# Side-chain replacements in a minibinder for a cyanobacterial acyl carrier protein

The target is an acyl carrier protein from Cyanophyceae: MESQSSQVMVSTNSETNQPDLESSSHLQLTAAEIQEWIVSYLADLLEIESEDVNVTIPFDRYGLDSSVAVGMTGDLEDWMGKKLDPTLLYDYPTIETLAKHLAEVP

The starting design is a minibinder of 94 residues: DDVDNMDDALKERIFDLFARDGLENIVRRVRRYNSAKRIRLHIRYFKVLLRYFIRVGDYRKARMARRFLRAFRILLRERIAKDARRRGLSGANQ

The predicted pose of the binder on its target:
């Protein structure tokens, strides 16, 4: 298994029932944490409420095309501390499937 | 992502997706939604794509990649200028 210690410093102060999110010392990201990050990212990008982001709808139904693929995977790389292929959004085309995949990659 | 070490298949796929989405639509979305950091990332990708298509002799795709690259450079200048004006206004009125 390749290194799982590629965590980078992230902001901390999660107040959820989940383990600490965005802690600079957390061990690895869960699918739920990654999904929440992507939901927040897209809500901000689309200027809608997080509650209005549907995690089961394909990214292209939101009109999120190749420019988002490049931009979001770049920001996601910085947050997760690992290299990501910008075409992942096309292989895992919903927030739910992408987050699950990303949580399983070492 | 290691932009400088993408394999050829990935370069082709990324270009095809941008070309399919269309220059006008991509410019509109990037102008509206992308920070300077994200625009710089687009520039980095399209520098690699331009070099690749020139190297393999696909001059039609090279010309389109250059059009994207030129557009992103303009958008970057616009975003930098916008960010500087906002910083100047904030600083002047503190």

The site centres on target Ser66, Ser67 and Val70, flanked by the acidic Asp65, Asp75, Glu77 and Asp78. It extends to a loop bearing Asp85, Pro86 and Thr87, and on to Tyr90 and Asp91. The binder meets this surface with three helices.

All structures and changes in binding described here are computed, and none is measured experimentally. Each design is compared with the baseline, the best design up to that point.

## 1. Asp21 to Asn

Binder Asp21, in helix 1, hydrogen-bonds to the backbone and side chain of target Ser66 while lying against the like-charged Asp65. With Asn, predicted affinity decreases sharply. No reliable pose emerges, but the carboxylate's bonds to Ser66 may be worth more than relief from repulsion.

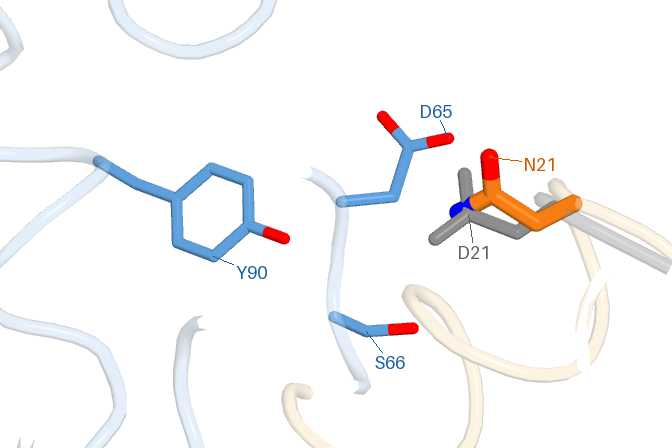
Asp21 (gray) to Asn (orange), laid onto the baseline pose, with target Asp65, Ser66 and Tyr90 in blue. Only one of the repeated predictions is pictured each time, with dashes for its possible hydrogen bonds; some don't hold up in repeat predictions, and the text doesn't count them.

## 2. Tyr45 to Phe

In helix 3, binder Tyr45 rests on target Val70 and Pro86. The Phe design is predicted to bind far worse, and its placement is uncertain. Only the hydroxyl is removed, and the baseline's packing contacts do not explain why it matters so much.

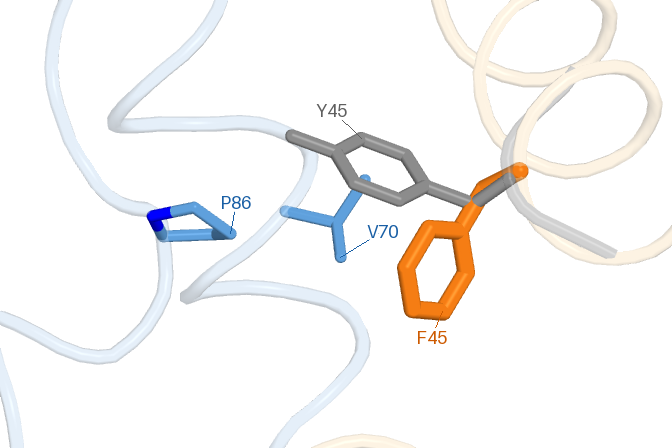
Tyr45 to Phe, overlaid on the baseline pose beside target Val70 and Pro86.

## 3. Leu17 to Glu

Binder Leu17, in helix 1, lies against target Tyr90. Glu is predicted to weaken binding greatly. The complex cannot be modelled with confidence; a carboxylate is probably a poor substitute for a hydrophobic side chain beside the aromatic ring.

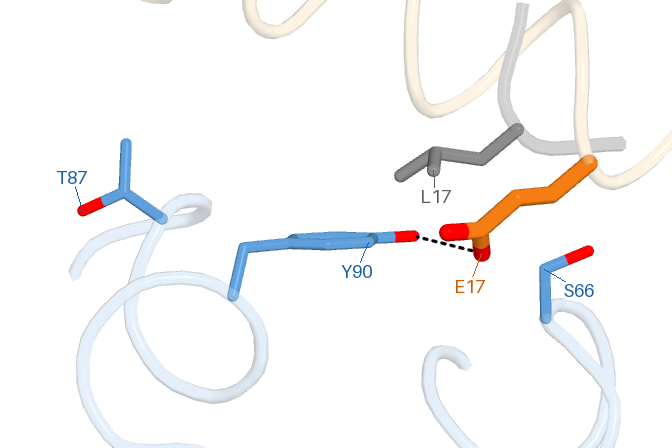
Leu17 to Glu, with target Ser66, Thr87 and Tyr90.

## 4. Leu10 to Val

Earlier in helix 1, binder Leu10 touches target Asp85 and Thr87. Val leaves predicted affinity essentially unchanged, and the baseline keeps Leu. The shorter side chain reaches only Asp85, which suggests that contact with Thr87 from this position adds little.

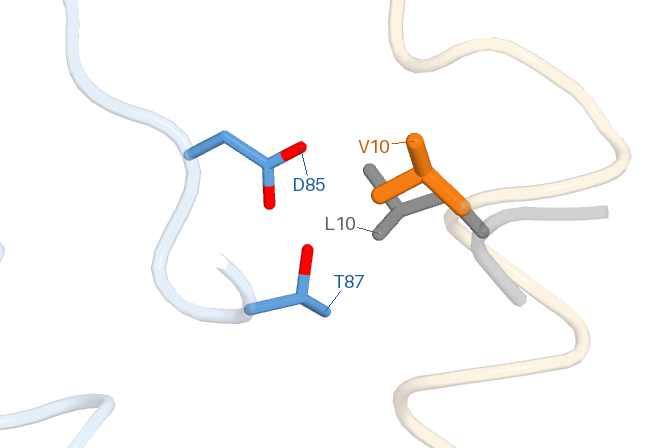
Leu10 to Val, near target Asp85 and Thr87.

## 5. Tyr45 to Arg

Arg replaces binder Tyr45, whose ring spans target Val70 and Pro86. This design is far inferior by the score and has no dependable pose. A flexible, charged chain plausibly suits these nonpolar residues badly; taken with the Phe result, this suggests that both ring and hydroxyl matter.

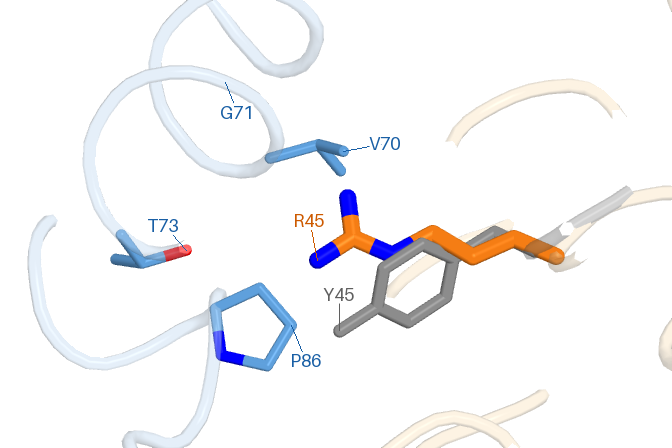
Tyr45 to Arg, superimposed on the baseline pose, with target Val70, Gly71, Thr73 and Pro86.

## 6. Arg13 to Gln

From helix 1, binder Arg13 forms a salt bridge with target Asp91 and both touches and hydrogen-bonds to Thr87. The Gln design comes out behind in the prediction. Its geometry is uncertain, but a shorter, neutral side chain cannot keep the salt bridge, a likely source of the loss.

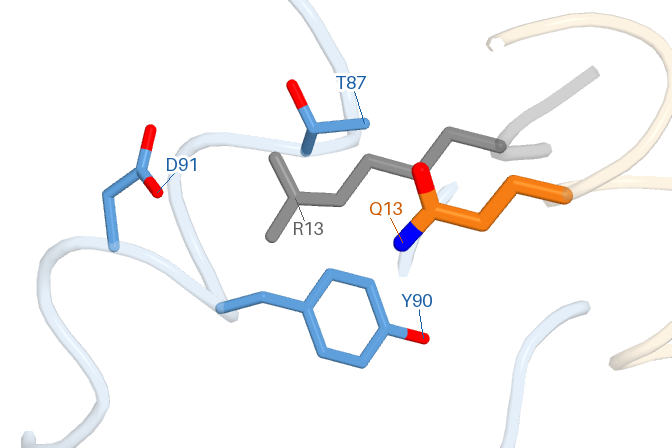
Arg13 to Gln, with target Thr87, Tyr90 and Asp91.

## 7. Arg32 to Ala

Binder Arg32, in helix 2, only grazes target Glu47. The Ala design is predicted to bind about as well and is not carried forward. Ala makes no persistent target contact, and binder Asp21 stops packing against target Asp65. Position 32 appears to be peripheral.

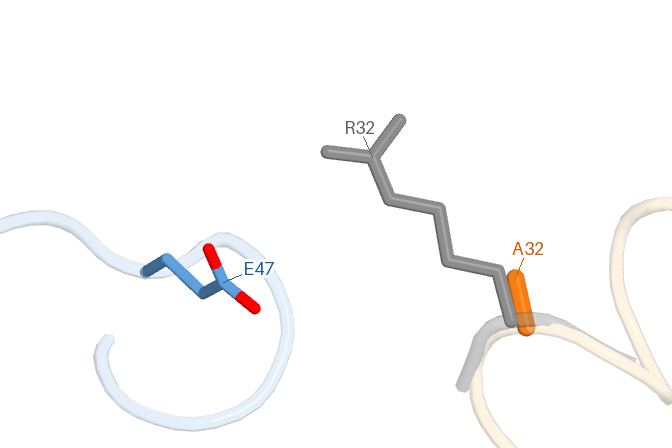
Arg32 to Ala, shown with target Glu47.

## 8. Phe18 to Leu

The ring of binder Phe18, in helix 1, covers target Ser66, Ser67 and Val70. Predicted affinity decreases steeply with Leu, and no trustworthy arrangement is found. Although still hydrophobic, Leu may lack the broad, flat face needed to cover this patch.

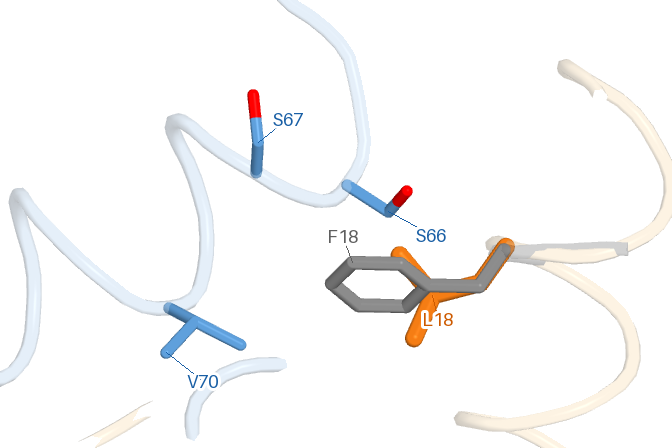
Phe18 to Leu, laid onto the baseline pose against target Ser66, Ser67 and Val70.

## 9. Leu17 to Lys

Lys takes the place of binder Leu17, the neighbour of target Tyr90. The design falls far behind in the prediction, without a well-defined pose. Since Glu fares similarly, the cause is more likely the loss of hydrophobic packing than the sign of the charge.

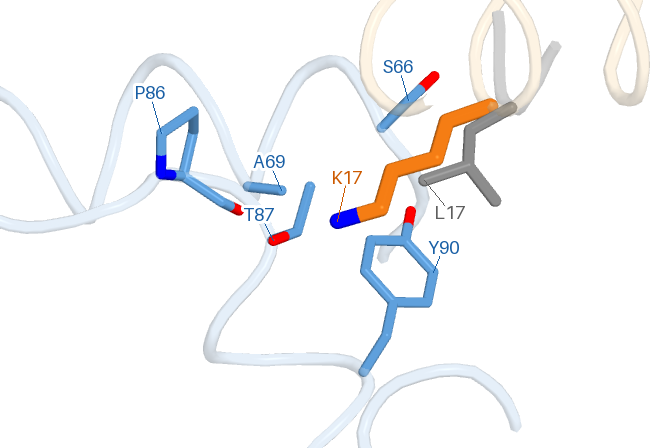
Leu17 to Lys, overlaid on the baseline pose, with target Ser66, Ala69, Pro86, Thr87 and Tyr90.

## 10. Phe18 to Gly

This replacement removes the side chain of binder Phe18, which contacts target Ser66, Ser67 and Val70. It is predicted to weaken binding severely, and the binder cannot be placed reliably. As with Leu, the missing ring is the probable cause, and Gly may also loosen helix 1.

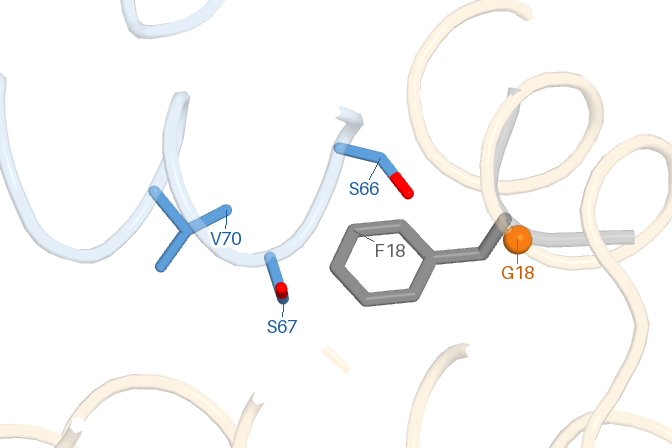
Phe18 to Gly, superimposed on the baseline pose beside target Ser66, Ser67 and Val70.

## 11. His42 to Lys

Binder His42, in helix 3, hydrogen-bonds to the backbone of target Ser67 and nestles against Ser67 and Val70. With Lys, the design is predicted to bind much worse. Its contacts are unresolved, but a flexible amine presumably cannot combine hydrogen bonding and compact packing as the imidazole ring does.

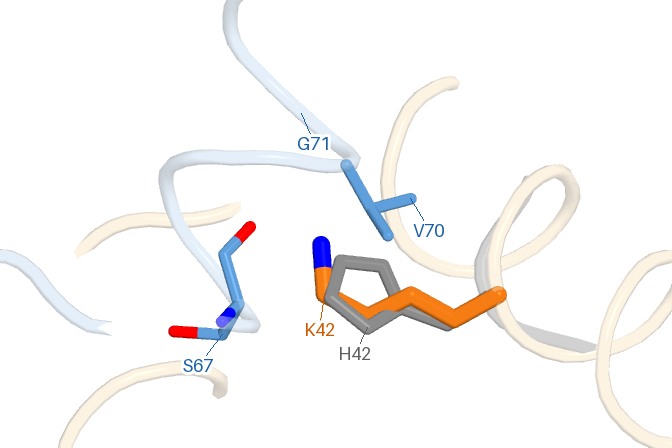
His42 to Lys, laid onto the baseline pose, with target Ser67, Val70 and Gly71.

## 12. Asp1 to Ser

At the binder's N-terminus, Asp1 sits close to the like charge of target Glu77. Predicted affinity increases with Ser, and this design becomes the baseline. Ser1 hydrogen-bonds to Glu77 through its own backbone, so the benefit probably comes from removing repulsion and letting the terminus approach.

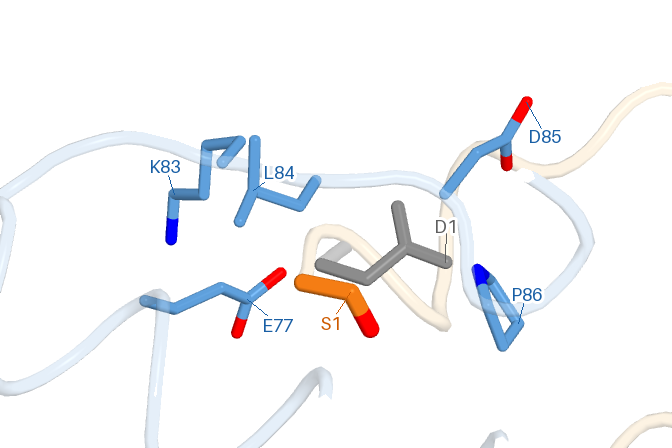
Asp1 to Ser, with target Glu77 and the loop from Lys83 to Pro86.

## 13. Arg38 to Gln

Binder Arg38, in helix 3, forms a salt bridge with target Asp75, hydrogen-bonds to Tyr41, and leans on Tyr41 and Gly71. The Gln design is superior by the score and is carried forward.

Gln38 hydrogen-bonds to target Tyr41, Asp75 and the backbone of Gly71, and fits against Gly71 and Asp75. The backbone of binder Leu17 also gains a hydrogen bond to target Ser66. An amide both donates and accepts hydrogen bonds, and this network seems to outweigh the lost salt bridge.

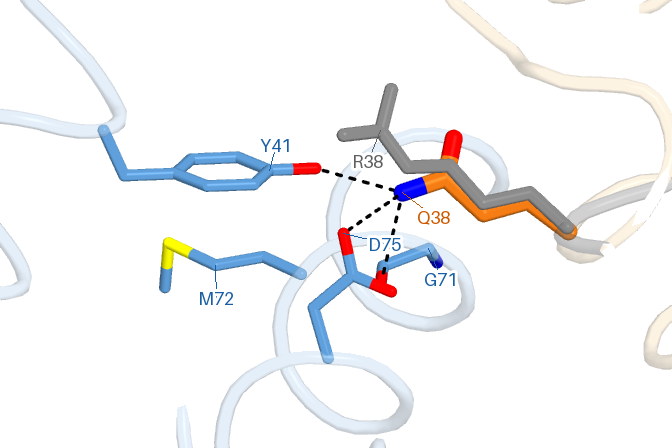
Arg38 to Gln, among target Tyr41, Gly71, Met72 and Asp75.

## 14. Ile14 to Leu

In helix 1, binder Ile14 contacts target Pro86. Its isomer Leu is predicted to strengthen binding and joins the baseline. Leu14 reaches both Pro86 and Thr87, while binder Leu17 gains contact with target Thr87 and loses its backbone bond to Ser66. Moving the branch point outward may give a closer fit to the target loop.

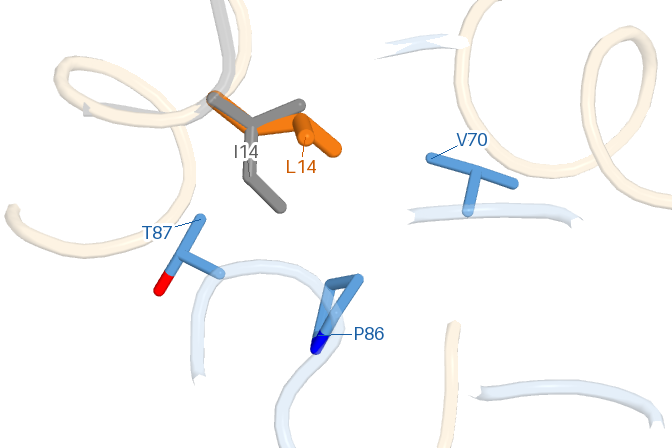
Ile14 to Leu, with target Val70, Pro86 and Thr87.

## 15. Lys37 to Tyr

Binder Lys37, in helix 3, forms a salt bridge with target Asp78. The Tyr design is predicted to bind worse. Tyr37 touches and hydrogen-bonds to Asp78, but binder Leu41 loses contact with target Val70. A neutral hydrogen bond apparently does not repay the lost charge pairing and packing.

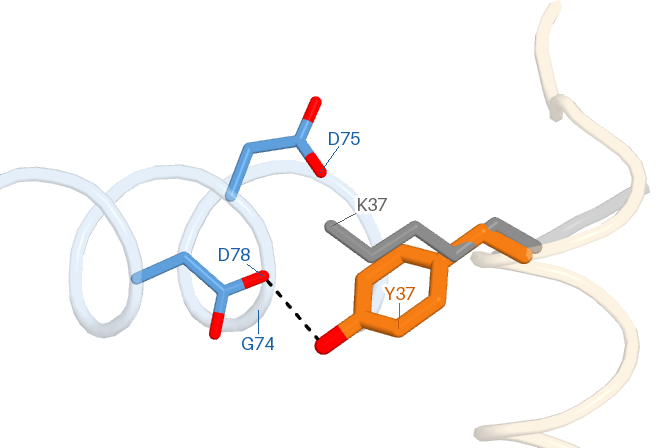
Lys37 to Tyr, near target Gly74, Asp75 and Asp78.

## 16. Val30 to Arg

Binder Val30, in helix 2, makes only marginal contact with target Ser67. With Arg, predicted affinity decreases greatly.

Arg30 forms a salt bridge with target Asp65 and touches Val68. Among several neighbouring shifts, binder His42 gains a hydrogen bond to target Ser67, while binder Ile26 and Arg29 lose their packing against target Ser67 and Asp65, respectively. The bulky side chain may unseat helix 2, at a cost greater than its new contacts return.

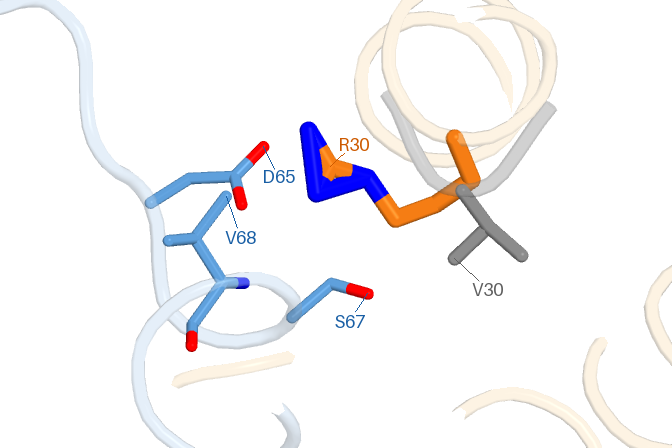
Val30 to Arg, with target Asp65, Ser67 and Val68.

## 17. Leu17 to Lys

In the current baseline, binder Leu17 touches target Thr87 as well as Tyr90. Replacing it with Lys again gives a design far inferior by the score. Lys17 retains Tyr90, but neither it nor binder Arg13 packs against Thr87, consistent with a need for a branched, nonpolar side chain here.

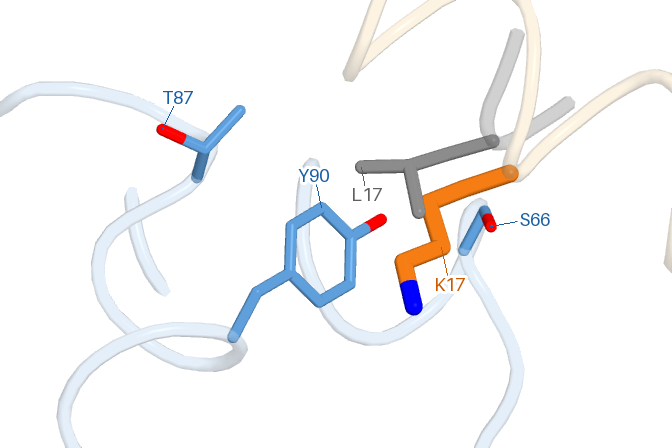
Leu17 to Lys, beside target Ser66, Thr87 and Tyr90.

## 18. Ile26 to Ser

From helix 2, binder Ile26 presses on target Ser67. The Ser design comes out far behind in the prediction.

Ser26 merely brushes target Ser66, and the surrounding contacts rearrange. Binder Phe18 loses target Ser67, which binder Arg29 now touches, and binder Leu17 trades target Thr87 for Ser66. The bulk of Ile probably helps hold the centre of the interface in register.

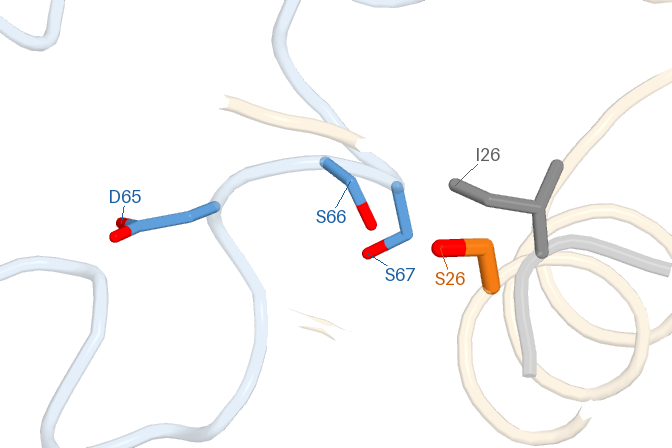
Ile26 to Ser, with target Asp65, Ser66 and Ser67.

## 19. Arg29 to Ser

Binder Arg29, in helix 2, hydrogen-bonds to the backbone of target Gly63 and lies along Asp65. Ser is predicted to strengthen binding and is kept.

Ser29 hydrogen-bonds to target Asp65 and Ser67. Binder Ile26 now also reaches target Asp65, and binder Leu17 regains its backbone bond to target Ser66. A small hydroxyl side chain may let helix 2 settle more closely.

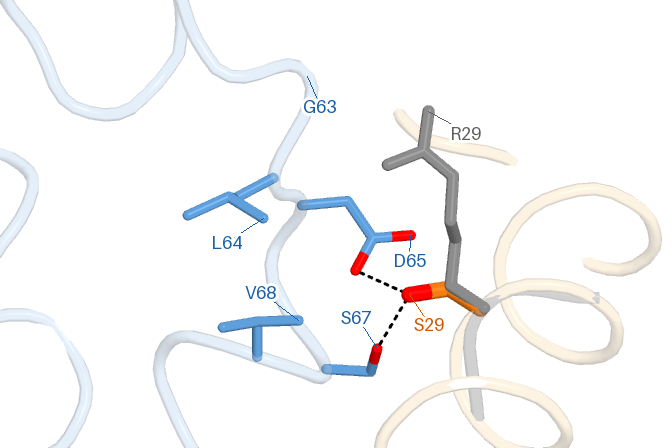
Arg29 to Ser, with target Gly63, Leu64, Asp65, Ser67 and Val68.

## The final design and what the target favors

The best design combines Asp1 to Ser, Ile14 to Leu, Arg29 to Ser and Arg38 to Gln, and is predicted to bind far better than the start, with a confidently modelled interface.

Its sequence is: SDVDNMDDALKERLFDLFARDGLENIVRSVRRYNSAKQIRLHIRYFKVLLRYFIRVGDYRKARMARRFLRAFRILLRERIAKDARRRGLSGANQ

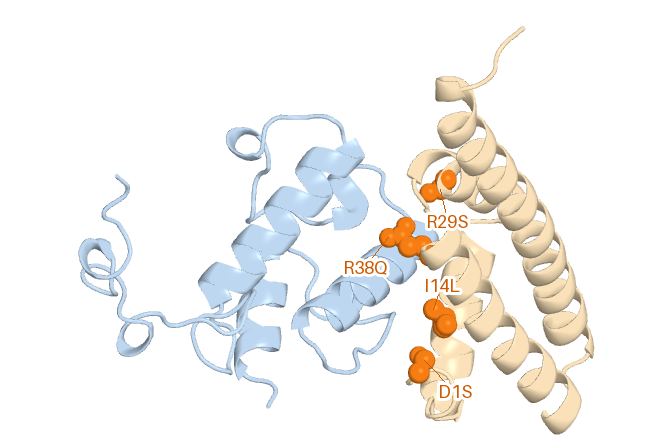
The whole final complex, with the target pale blue, the binder pale orange and the side chains that differ from the start as orange spheres.

The predictions favor a closely fitted, largely nonpolar core. Binder Phe18, Ile26, His42 and Tyr45 cover target Ser66, Ser67, Val70 and Pro86, while leucines at binder positions 14 and 17 meet target Pro86, Thr87 and Tyr90. Smaller side chains at 18 or 26, either charge at 17, Lys at 42, and Phe or Arg at 45 all carry large predicted penalties.

Around this core, the predictions favor keeping binder Asp21 for its hydrogen bonds to target Ser66, and binder Arg13 and Lys37 for salt bridges to target Asp91 and Asp78. Binder positions 10 and 32 tolerate the smaller residues tried.

Although the target is acidic, positive charge is not favored everywhere. Neutral hydrogen-bonding side chains, Ser at 29 and Gln at 38, are predicted to serve better than Arg. A binder should, on these predictions, also avoid a bulky Arg at position 30 and an acidic N-terminal residue beside target Glu77.